# Side-chain variants of a minibinder against an archaeal OsmC family peroxiredoxin

Target, an OsmC family peroxiredoxin from Archaea: MDSLVEWNGGKSLTCTDKQGMTMDLAWGGEGVSPVTATLHSCGACSLIDVVVGLKNREVASASVSLDLERSDTNPKVFTKIHMVYRVSGDDLPEKLVNRLVQQSHKKYCTISNMIKHTAEITWEAIVE

Starting design, a minibinder of 80 residues: GKHELRRLAQIVHRRVRGMSSDERVKAADALQKIVEELRANGEASDEALDVADRFINAVAQGNSPAEVQMLHDALMRLLN

A model of the two together, with the target as the first chain:
């Protein structure tokens, strides 16, 4: 069993993995929704690839912001995601950062590689 | 082809310790173009292409000399 999702009796859910690690989800404005968690996971999965690829550099900060578009009708699937990466630090060639982001979306990020079949993913990378 | 990849990978491996970060990325991009051609044409095994991708990433990202050496040696064996 890789994941267990349990209803907590109100508008909240507890998700537990194989190791007993947990996260909480909610609906109706009571916390992080499943849709928002999916968007967060897309950004997180890709940002991890960038951070790991910069492990031999002095990185002061790294972030990705995501702007999401969904279809107008149910089930309101993701149709477009624009991702802006921002990294700062020493010895951060713009070409290296762009390569890491490109490689993440082409090969290494599981979540964006799943999502790109149904949503257009665009991105840019900014070295500050 | 495979001969071009082998030759350029050997040159890059020999020189990588003296390369700046910009030079490493340029070398990685040159290697990547050859790998993508081989992938598109089916001219190398999936294992060889996987190891080539890992070697190229190690060069670009500044991974340890030991990791670069290990990946280079594995790539040379798979390109024979």
């Amino acid at each position: 069993m890789d994941s267990l999702v349990e209803w907590n009796g109100g508008k909240s859910l507890t998700c537990t993995d194989k190791q007993g690690m947990t996260m909480d989800l909610a609906w109706g404005g009571e916390g992080v929704s499943p849709v928002t968690a999916t968007l967060h996971s897309c950004g997180a999965c890709s940002l991890i690839d960038v951070v790991v690829g910069l492990k031999n550099r002095e990185v002061a900060s790294a972030s990705v912001s995501l702007d999401l578009e969904r279809s107008d009708t149910n089930p309101k699937v993701f149709t477009k995601i624009h991702m802006v990466y921002r990294v700062s630090g020493d010895d951060l060639p713009e070409k290296l950062v762009n390569r890491l982001v490109q490689q993440s979306h082409k090969k290494y990020c599981t979540i964006s590689n799943m999502i790109k079949h149904t949503a257009e993913i665009t991105w840019e990378a900014i070295v500050e | 082809g495979k001969h071009e990849l082998r030759r350029l990978a050997q040159i890059v491996h020999r020189r990588v310790r003296g390369m700046s970060s910009d030079e490493r990325v340029k070398a990685a991009d040159a290697l990547q173009k050859i790998v993508e051609e081989l992938r598109a044409n089916g001219e190398a095994s999936d294992e060889a292409l996987d190891v080539a991708d890992r070697f190229i990433n190690a060069v670009a990202q500044g991974n340890s000399p030991a990791e670069v050496q290990m990946l280079h040696d594995a790539l040379m064996r798979l390109l024979n």

The modelled site on the target comprises Gly53, Lys95, Leu96, Arg99, Leu100, Gln103, Lys106, Lys107 and Tyr108 in helices, and Lys55, Asn56, Arg57, Asp91 and Pro93 in loops. All structures and binding outcomes described here are computed predictions rather than measurements.

## 1. Glutamine in place of Ile56

The binder bearing glutamine in place of Ile56, in helix 3, is predicted to bind about as well as the starting design. The start has no reliable placement on the target, whereas in the variant Gln56 hydrogen-bonds to target Arg99. This bond brings no evident advantage here, and the start remains the best design so far.

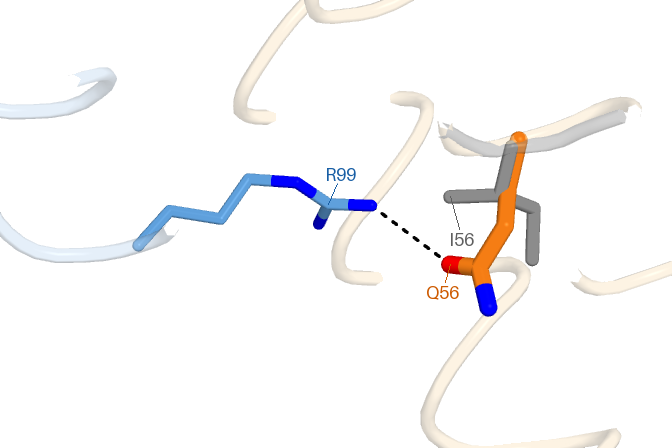
Glutamine in place of Ile56 beside target Arg99, with the old side chain gray, the new one orange and target residues blue. Each close-up shows one of several predicted models, with close polar atoms joined by dashes; the text follows the consensus of the predictions, so the two can differ.

## 2. Tyrosine in place of Val25

The variant with tyrosine in place of Val25, in helix 2, is predicted to perform worse than the start. Neither design docks with confidence, so contacts cannot explain the cost of the larger side chain. Val25 stays.

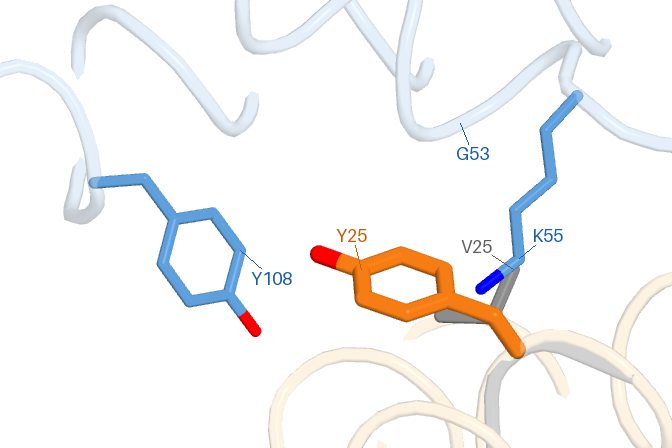
Tyrosine in place of Val25, with target Gly53, Lys55 and Tyr108 and the old binder laid onto the new pose.

## 3. Leucine in place of Asn57

With leucine in place of Asn57, in helix 3, predicted affinity falls below that of the start. A polar amide gives way to a hydrocarbon of similar size, but the binding mode is uncertain before and after. The mutation is dropped.

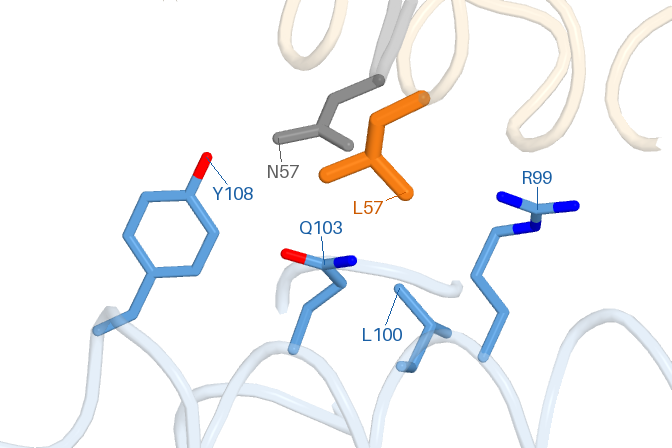
Leucine in place of Asn57, with target Arg99, Leu100, Gln103 and Tyr108.

## 4. Glycine in place of Asp22

Glycine in place of Asp22, in helix 2, is expected to make the binder less potent than the start. Glycine removes a charge and may loosen the helix, although neither design offers dependable contacts to explain the result. Asp22 is retained.

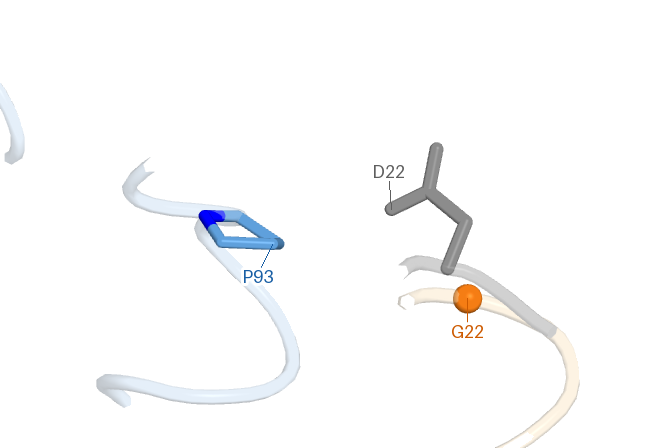
Glycine in place of Asp22, with target Pro93.

## 5. Asparagine in place of Asp29 and methionine in place of Asn57

The modelled effect of asparagine in place of Asp29 (helix 2) together with methionine in place of Asn57 (helix 3) is detrimental relative to the start. The binder's placement remains uncertain, and the loss cannot be assigned to either mutation. Neither is kept.

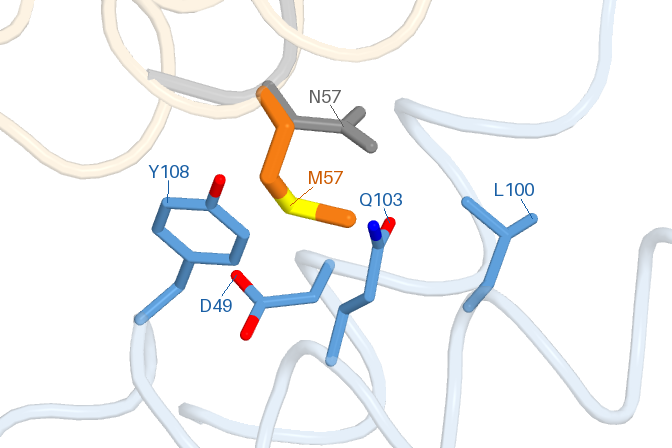
Methionine in place of Asn57, with target Asp49, Leu100, Gln103 and Tyr108 and the old binder laid onto the new pose.

## 6. Aspartate in place of Gln32

Aspartate in place of Gln32, in helix 2, is predicted to leave the binder better able to bind than the start. The previously uncertain complex now takes a defined arrangement, in which Asp32 forms a salt bridge with target Arg99 and a hydrogen bond to target Gln103. A carboxylate plausibly anchors the binder against this lysine- and arginine-rich helix. This becomes the best design so far.

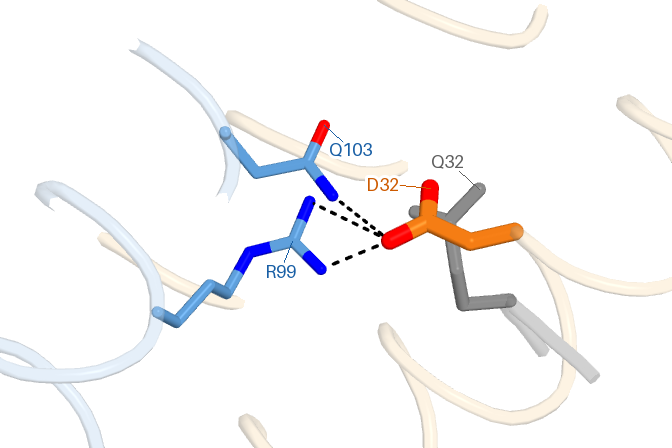
Aspartate in place of Gln32, with target Arg99 and Gln103.

## 7. Glutamine in place of Ile56, with Asp32 present

The binder bearing glutamine in place of Ile56 is now predicted to hold the target far better than the best design so far. Ile56 only grazes target Arg99, whereas Gln56 hydrogen-bonds to it. Binder Asp32 switches its salt bridging from target Arg99 to Lys106 and Lys107, while binder Glu36 loses a salt bridge with target Lys106 and comes to rest against Lys107.

Glutamine may satisfy the arginine and free Asp32 for the lysines. The same mutation is neutral in design 1, so its benefit appears to depend on Asp32. Both are carried forward.

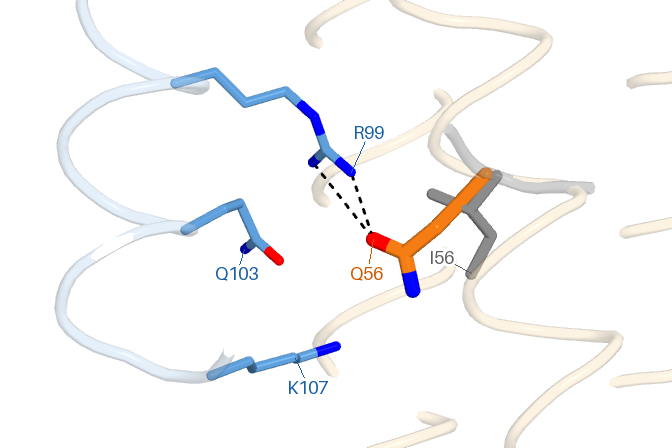
Glutamine in place of Ile56, with target Arg99, Gln103 and Lys107.

## 8. Proline in place of Asn57

The variant with proline in place of Asn57 is computed to perform far worse than the best design so far. Asn57 hydrogen-bonds to target Arg99 and Tyr108, and the proline variant has no dependable binding mode. Proline lacks the side-chain amide and probably also distorts helix 3. Asn57 stays.

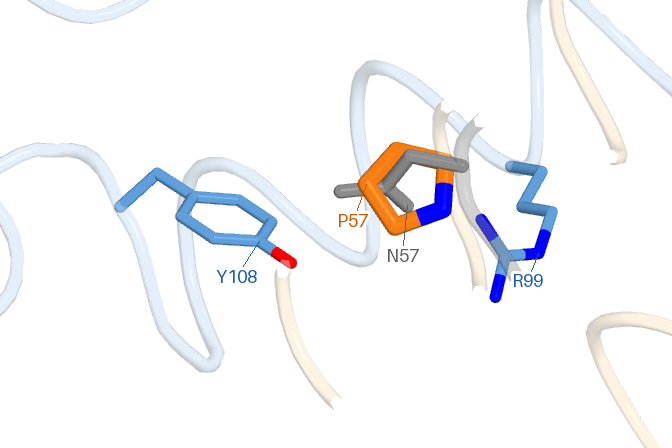
Proline in place of Asn57, with target Arg99 and Tyr108.

## 9. Tryptophan in place of Ser21

With tryptophan in place of Ser21, in helix 2, predicted affinity drops far below that of the best design so far. Ser21 lies against target Pro93. Trp21 keeps that contact and reaches target Arg57, but binder Glu36 no longer packs against target Lys106. The bulky ring may shift helix 2, although the contacts hardly account for so large a loss. The mutation is discarded.

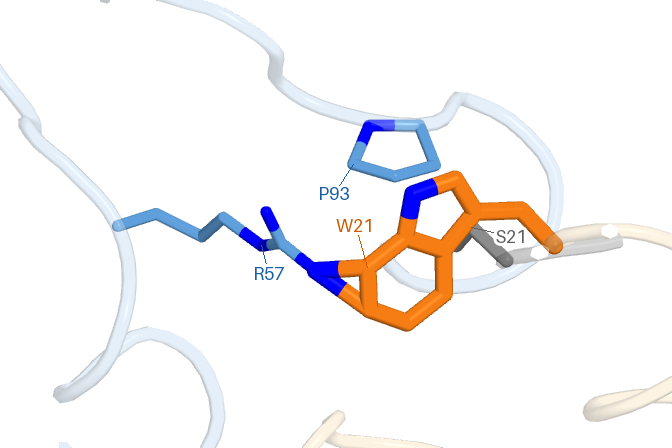
Tryptophan in place of Ser21, with target Arg57 and Pro93.

## 10. Tryptophan in place of Val25

Tryptophan in place of Val25 is expected to render the binder far less potent than the best design so far. Val25 nestles against target Lys95, Leu96 and Arg99, whereas the variant cannot be placed reliably. The space probably fits a compact side chain but not an aromatic ring, consistent with design 2. Val25 is retained.

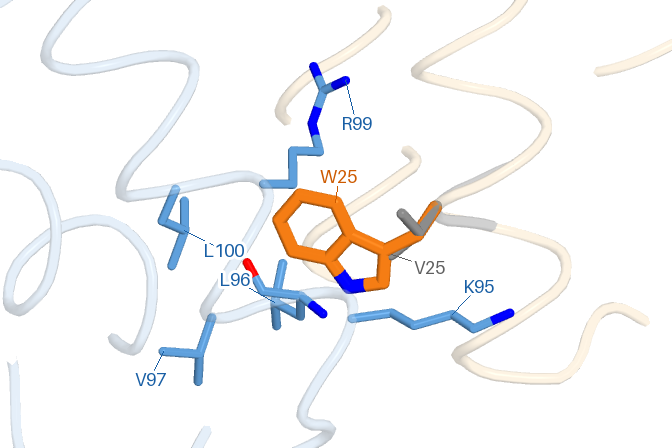
Tryptophan in place of Val25, with target Lys95, Leu96, Val97, Arg99 and Leu100 and the variant laid onto the earlier design's pose.

## 11. Aspartate in place of Gln56

The computed effect of aspartate in place of Gln56 is strongly detrimental relative to the best design so far. The hydrogen bond to target Arg99 dwindles to a marginal contact. Binder Asp32 returns from target Lys106 and Lys107 to Arg99, and binder Glu36 also reverts to its earlier contacts. Despite its complementary charge, aspartate seems too short to do the work of glutamine, which stays.

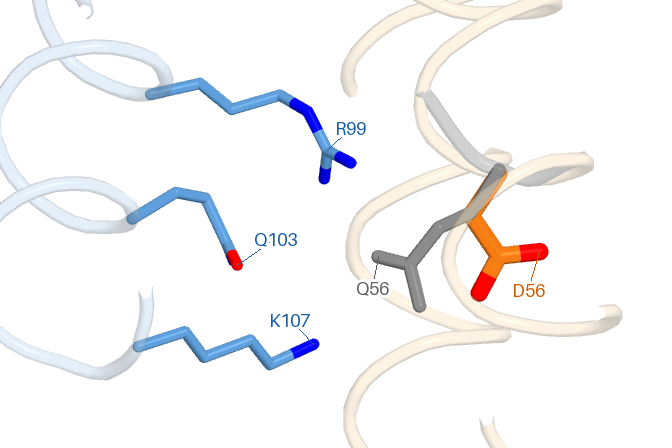
Aspartate in place of Gln56, with target Arg99, Gln103 and Lys107.

## 12. Tyrosine in place of Val25 and phenylalanine in place of Asn57

Tyrosine in place of Val25, with phenylalanine in place of Asn57, is predicted to leave the binder far less able to bind than the best design so far. The packing of Val25 and the hydrogen bonds of Asn57 give way to an ill-defined complex. Either ring could be responsible, since both positions are sensitive to single mutations. Neither is kept.

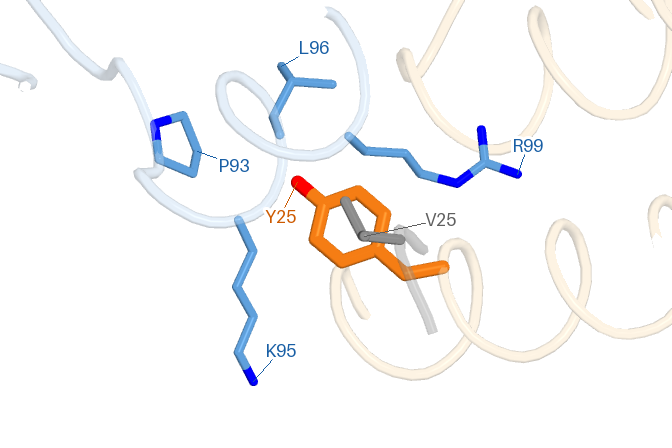
Tyrosine in place of Val25, with target Pro93, Lys95, Leu96 and Arg99.

## 13. Leucine in place of Asn57, with Asp32 and Gln56 present

The binder bearing leucine in place of Asn57 is predicted to bind far more weakly than the best design so far. Leu57 rests against target Tyr108 but loses the hydrogen bonds to that residue and to target Arg99. Packing is also lost between binder Glu36 and target Lys106 and Lys107, and between binder Gln61 and target Leu100. The position appears to need a polar group as well as a suitable size, and Asn57 stays.

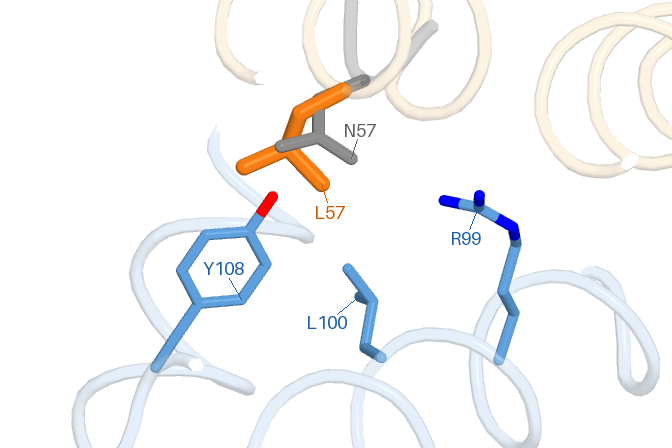
Leucine in place of Asn57, with target Arg99, Leu100 and Tyr108.

## 14. Aspartate in place of both Ser21 and Asn63

The variant with aspartate in place of both Ser21 and the loop residue Asn63 is predicted to outperform the best design so far. Asp21 keeps the contact with target Pro93 and adds a salt bridge to target Arg57, though it lies near the like charge of target Asp91. Asp63 preserves the hydrogen bond to target Asn56 and adds a salt bridge to target Lys55. Either new charge pair may supply the gain, and both mutations are carried forward.

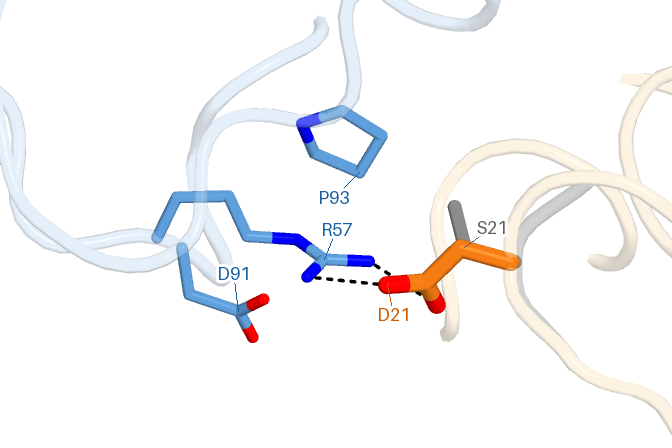
Aspartate in place of Ser21, with target Arg57, Asp91 and Pro93.

## 15. Alanine in place of Val35 and arginine in place of Gln61

With alanine in place of Val35 (helix 2) and arginine in place of Gln61 (helix 3), predicted affinity is lower than in the best design so far. Position 35 makes no lasting target contact in either form. Arg61 retains the packing against target Gly53 and the backbone hydrogen bond to target Asn56, but leaves target Leu100 for the positively charged Lys55. Binder Glu36 loses its packing and salt bridge with target Lys107. Charge repulsion or poorer packing within the binder could each contribute, and both mutations are dropped.

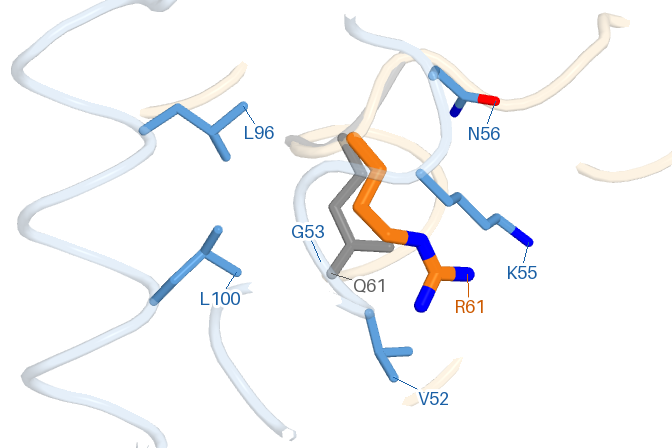
Arginine in place of Gln61, with target Gly53, Lys55, Asn56 and Leu100.

## 16. Serine in place of Asp32

Serine in place of Asp32 is expected to make the binder far less potent than the best design so far. Asp32 hydrogen-bonds to target Gln103 and forms salt bridges with target Lys106 and Lys107, whereas Ser32 merely brushes Gln103 and Lys107. Binder Glu36 moves its salt bridge from target Lys107 to Lys106, and binder Gln56 loses its bond to target Arg99. The carboxylate thus seems to organize the surrounding polar network, and it is retained.

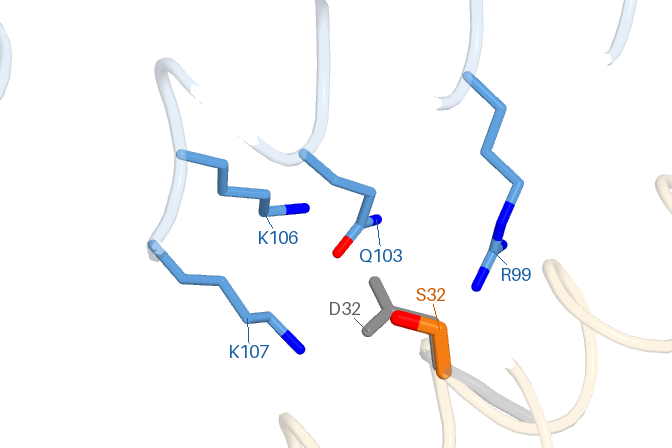
Serine in place of Asp32, with target Arg99, Gln103, Lys106 and Lys107.

## 17. Tryptophan in place of Asp21

The modelled effect of tryptophan in place of Asp21 is strongly unfavorable relative to the best design so far. Trp21 lies against target Arg57 and Pro93 and removes the like-charge pairing with target Asp91, but forfeits the salt bridge to Arg57. Tryptophan also fares badly when it replaces serine in design 9, so bulk probably matters in addition to charge. Asp21 stays.

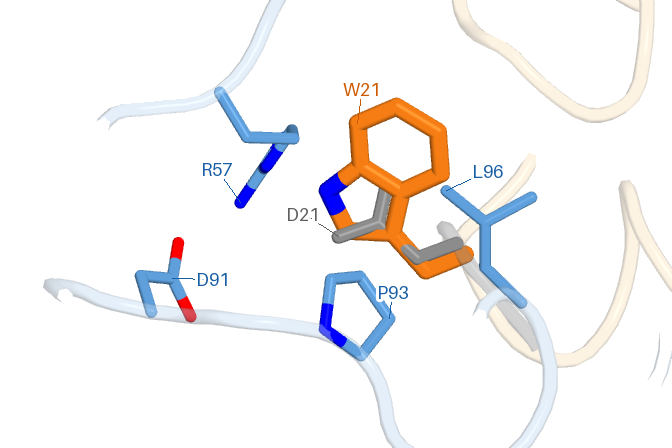
Tryptophan in place of Asp21, with target Arg57, Asp91, Pro93 and Leu96.

## 18. Aspartate in place of Lys26

Aspartate in place of Lys26, in helix 2, is predicted to leave the binder better able to bind than the best design so far. Lys26 has no persistent target contact, whereas Asp26 forms a salt bridge with target Lys95. Reversing the charge plausibly recruits an idle position to the interface, and the mutation is kept.

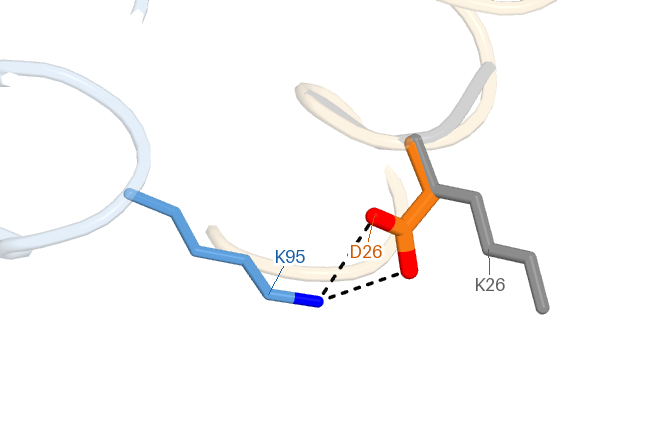
Aspartate in place of Lys26, with target Lys95.

## 19. Threonine in place of Asp21 and isoleucine in place of Ala28

The binder bearing threonine in place of Asp21 and isoleucine in place of Ala28, both in helix 2, is predicted to bind far worse than the best design so far. Thr21 touches target Pro93 and Leu96 but reduces the salt bridge with target Arg57 to a hydrogen bond. Ala28 packs against target Arg99, which the larger Ile28 only skims. Binder Asp32 and Gln56 lose their hydrogen bonds to target Gln103 and Arg99, respectively, and binder Glu36 loses its packing against target Lys107. Isoleucine may displace the arginine, but the effects of the two mutations cannot be separated. Neither is kept.

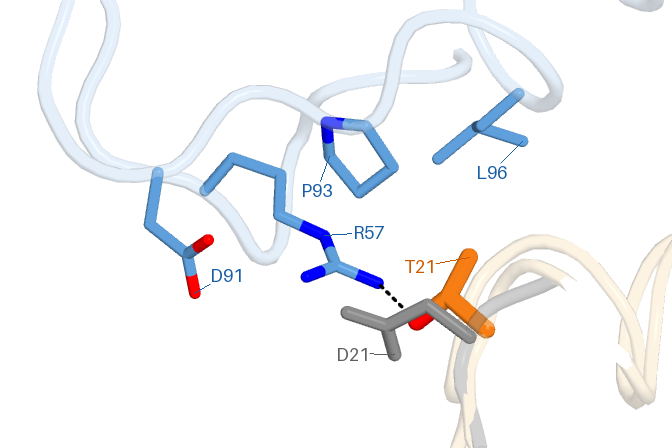
Threonine in place of Asp21, with target Arg57, Asp91, Pro93 and Leu96.

## Final design and target preferences

The best design overall is design 18: GKHELRRLAQIVHRRVRGMSDDERVDAADALDKIVEELRANGEASDEALDVADRFQNAVAQGDSPAEVQMLHDALMRLLN

It carries aspartate in place of Ser21, Lys26, Gln32 and Asn63, and glutamine in place of Ile56. Its interface is modelled with confidence, and it is predicted to bind far better than the start.

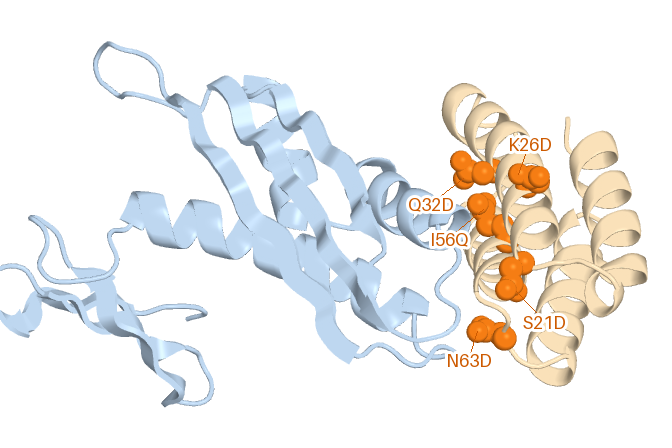
The whole final complex, with the target pale blue, the binder pale orange and the side chains that differ from the start as orange spheres.

The predictions favor an acidic binder face against this basic site. Binder Asp32 is central, engaging target Gln103, Lys106 and Lys107. Binder Asp26 pairs with target Lys95, while Asp21 and Asp63, introduced together, pair with target Arg57 and Lys55. Further salt bridges join binder Asp29 to target Arg99, and binder Glu36 and Asp53 to target Lys107, although no design tests these singly.

Around target Arg99, reach and shape appear to matter more than added charge. The predictions favor hydrogen-bonding amides at binder Gln56 and Asn57, a compact hydrophobic side chain at Val25 and, less certainly, a small one at Ala28. They disfavor aromatic bulk at binder positions 21 and 25, proline or hydrophobic residues at 57, aspartate at 56, loss of the acid at 32 and, tentatively, a positive charge at 61 beside target Lys55.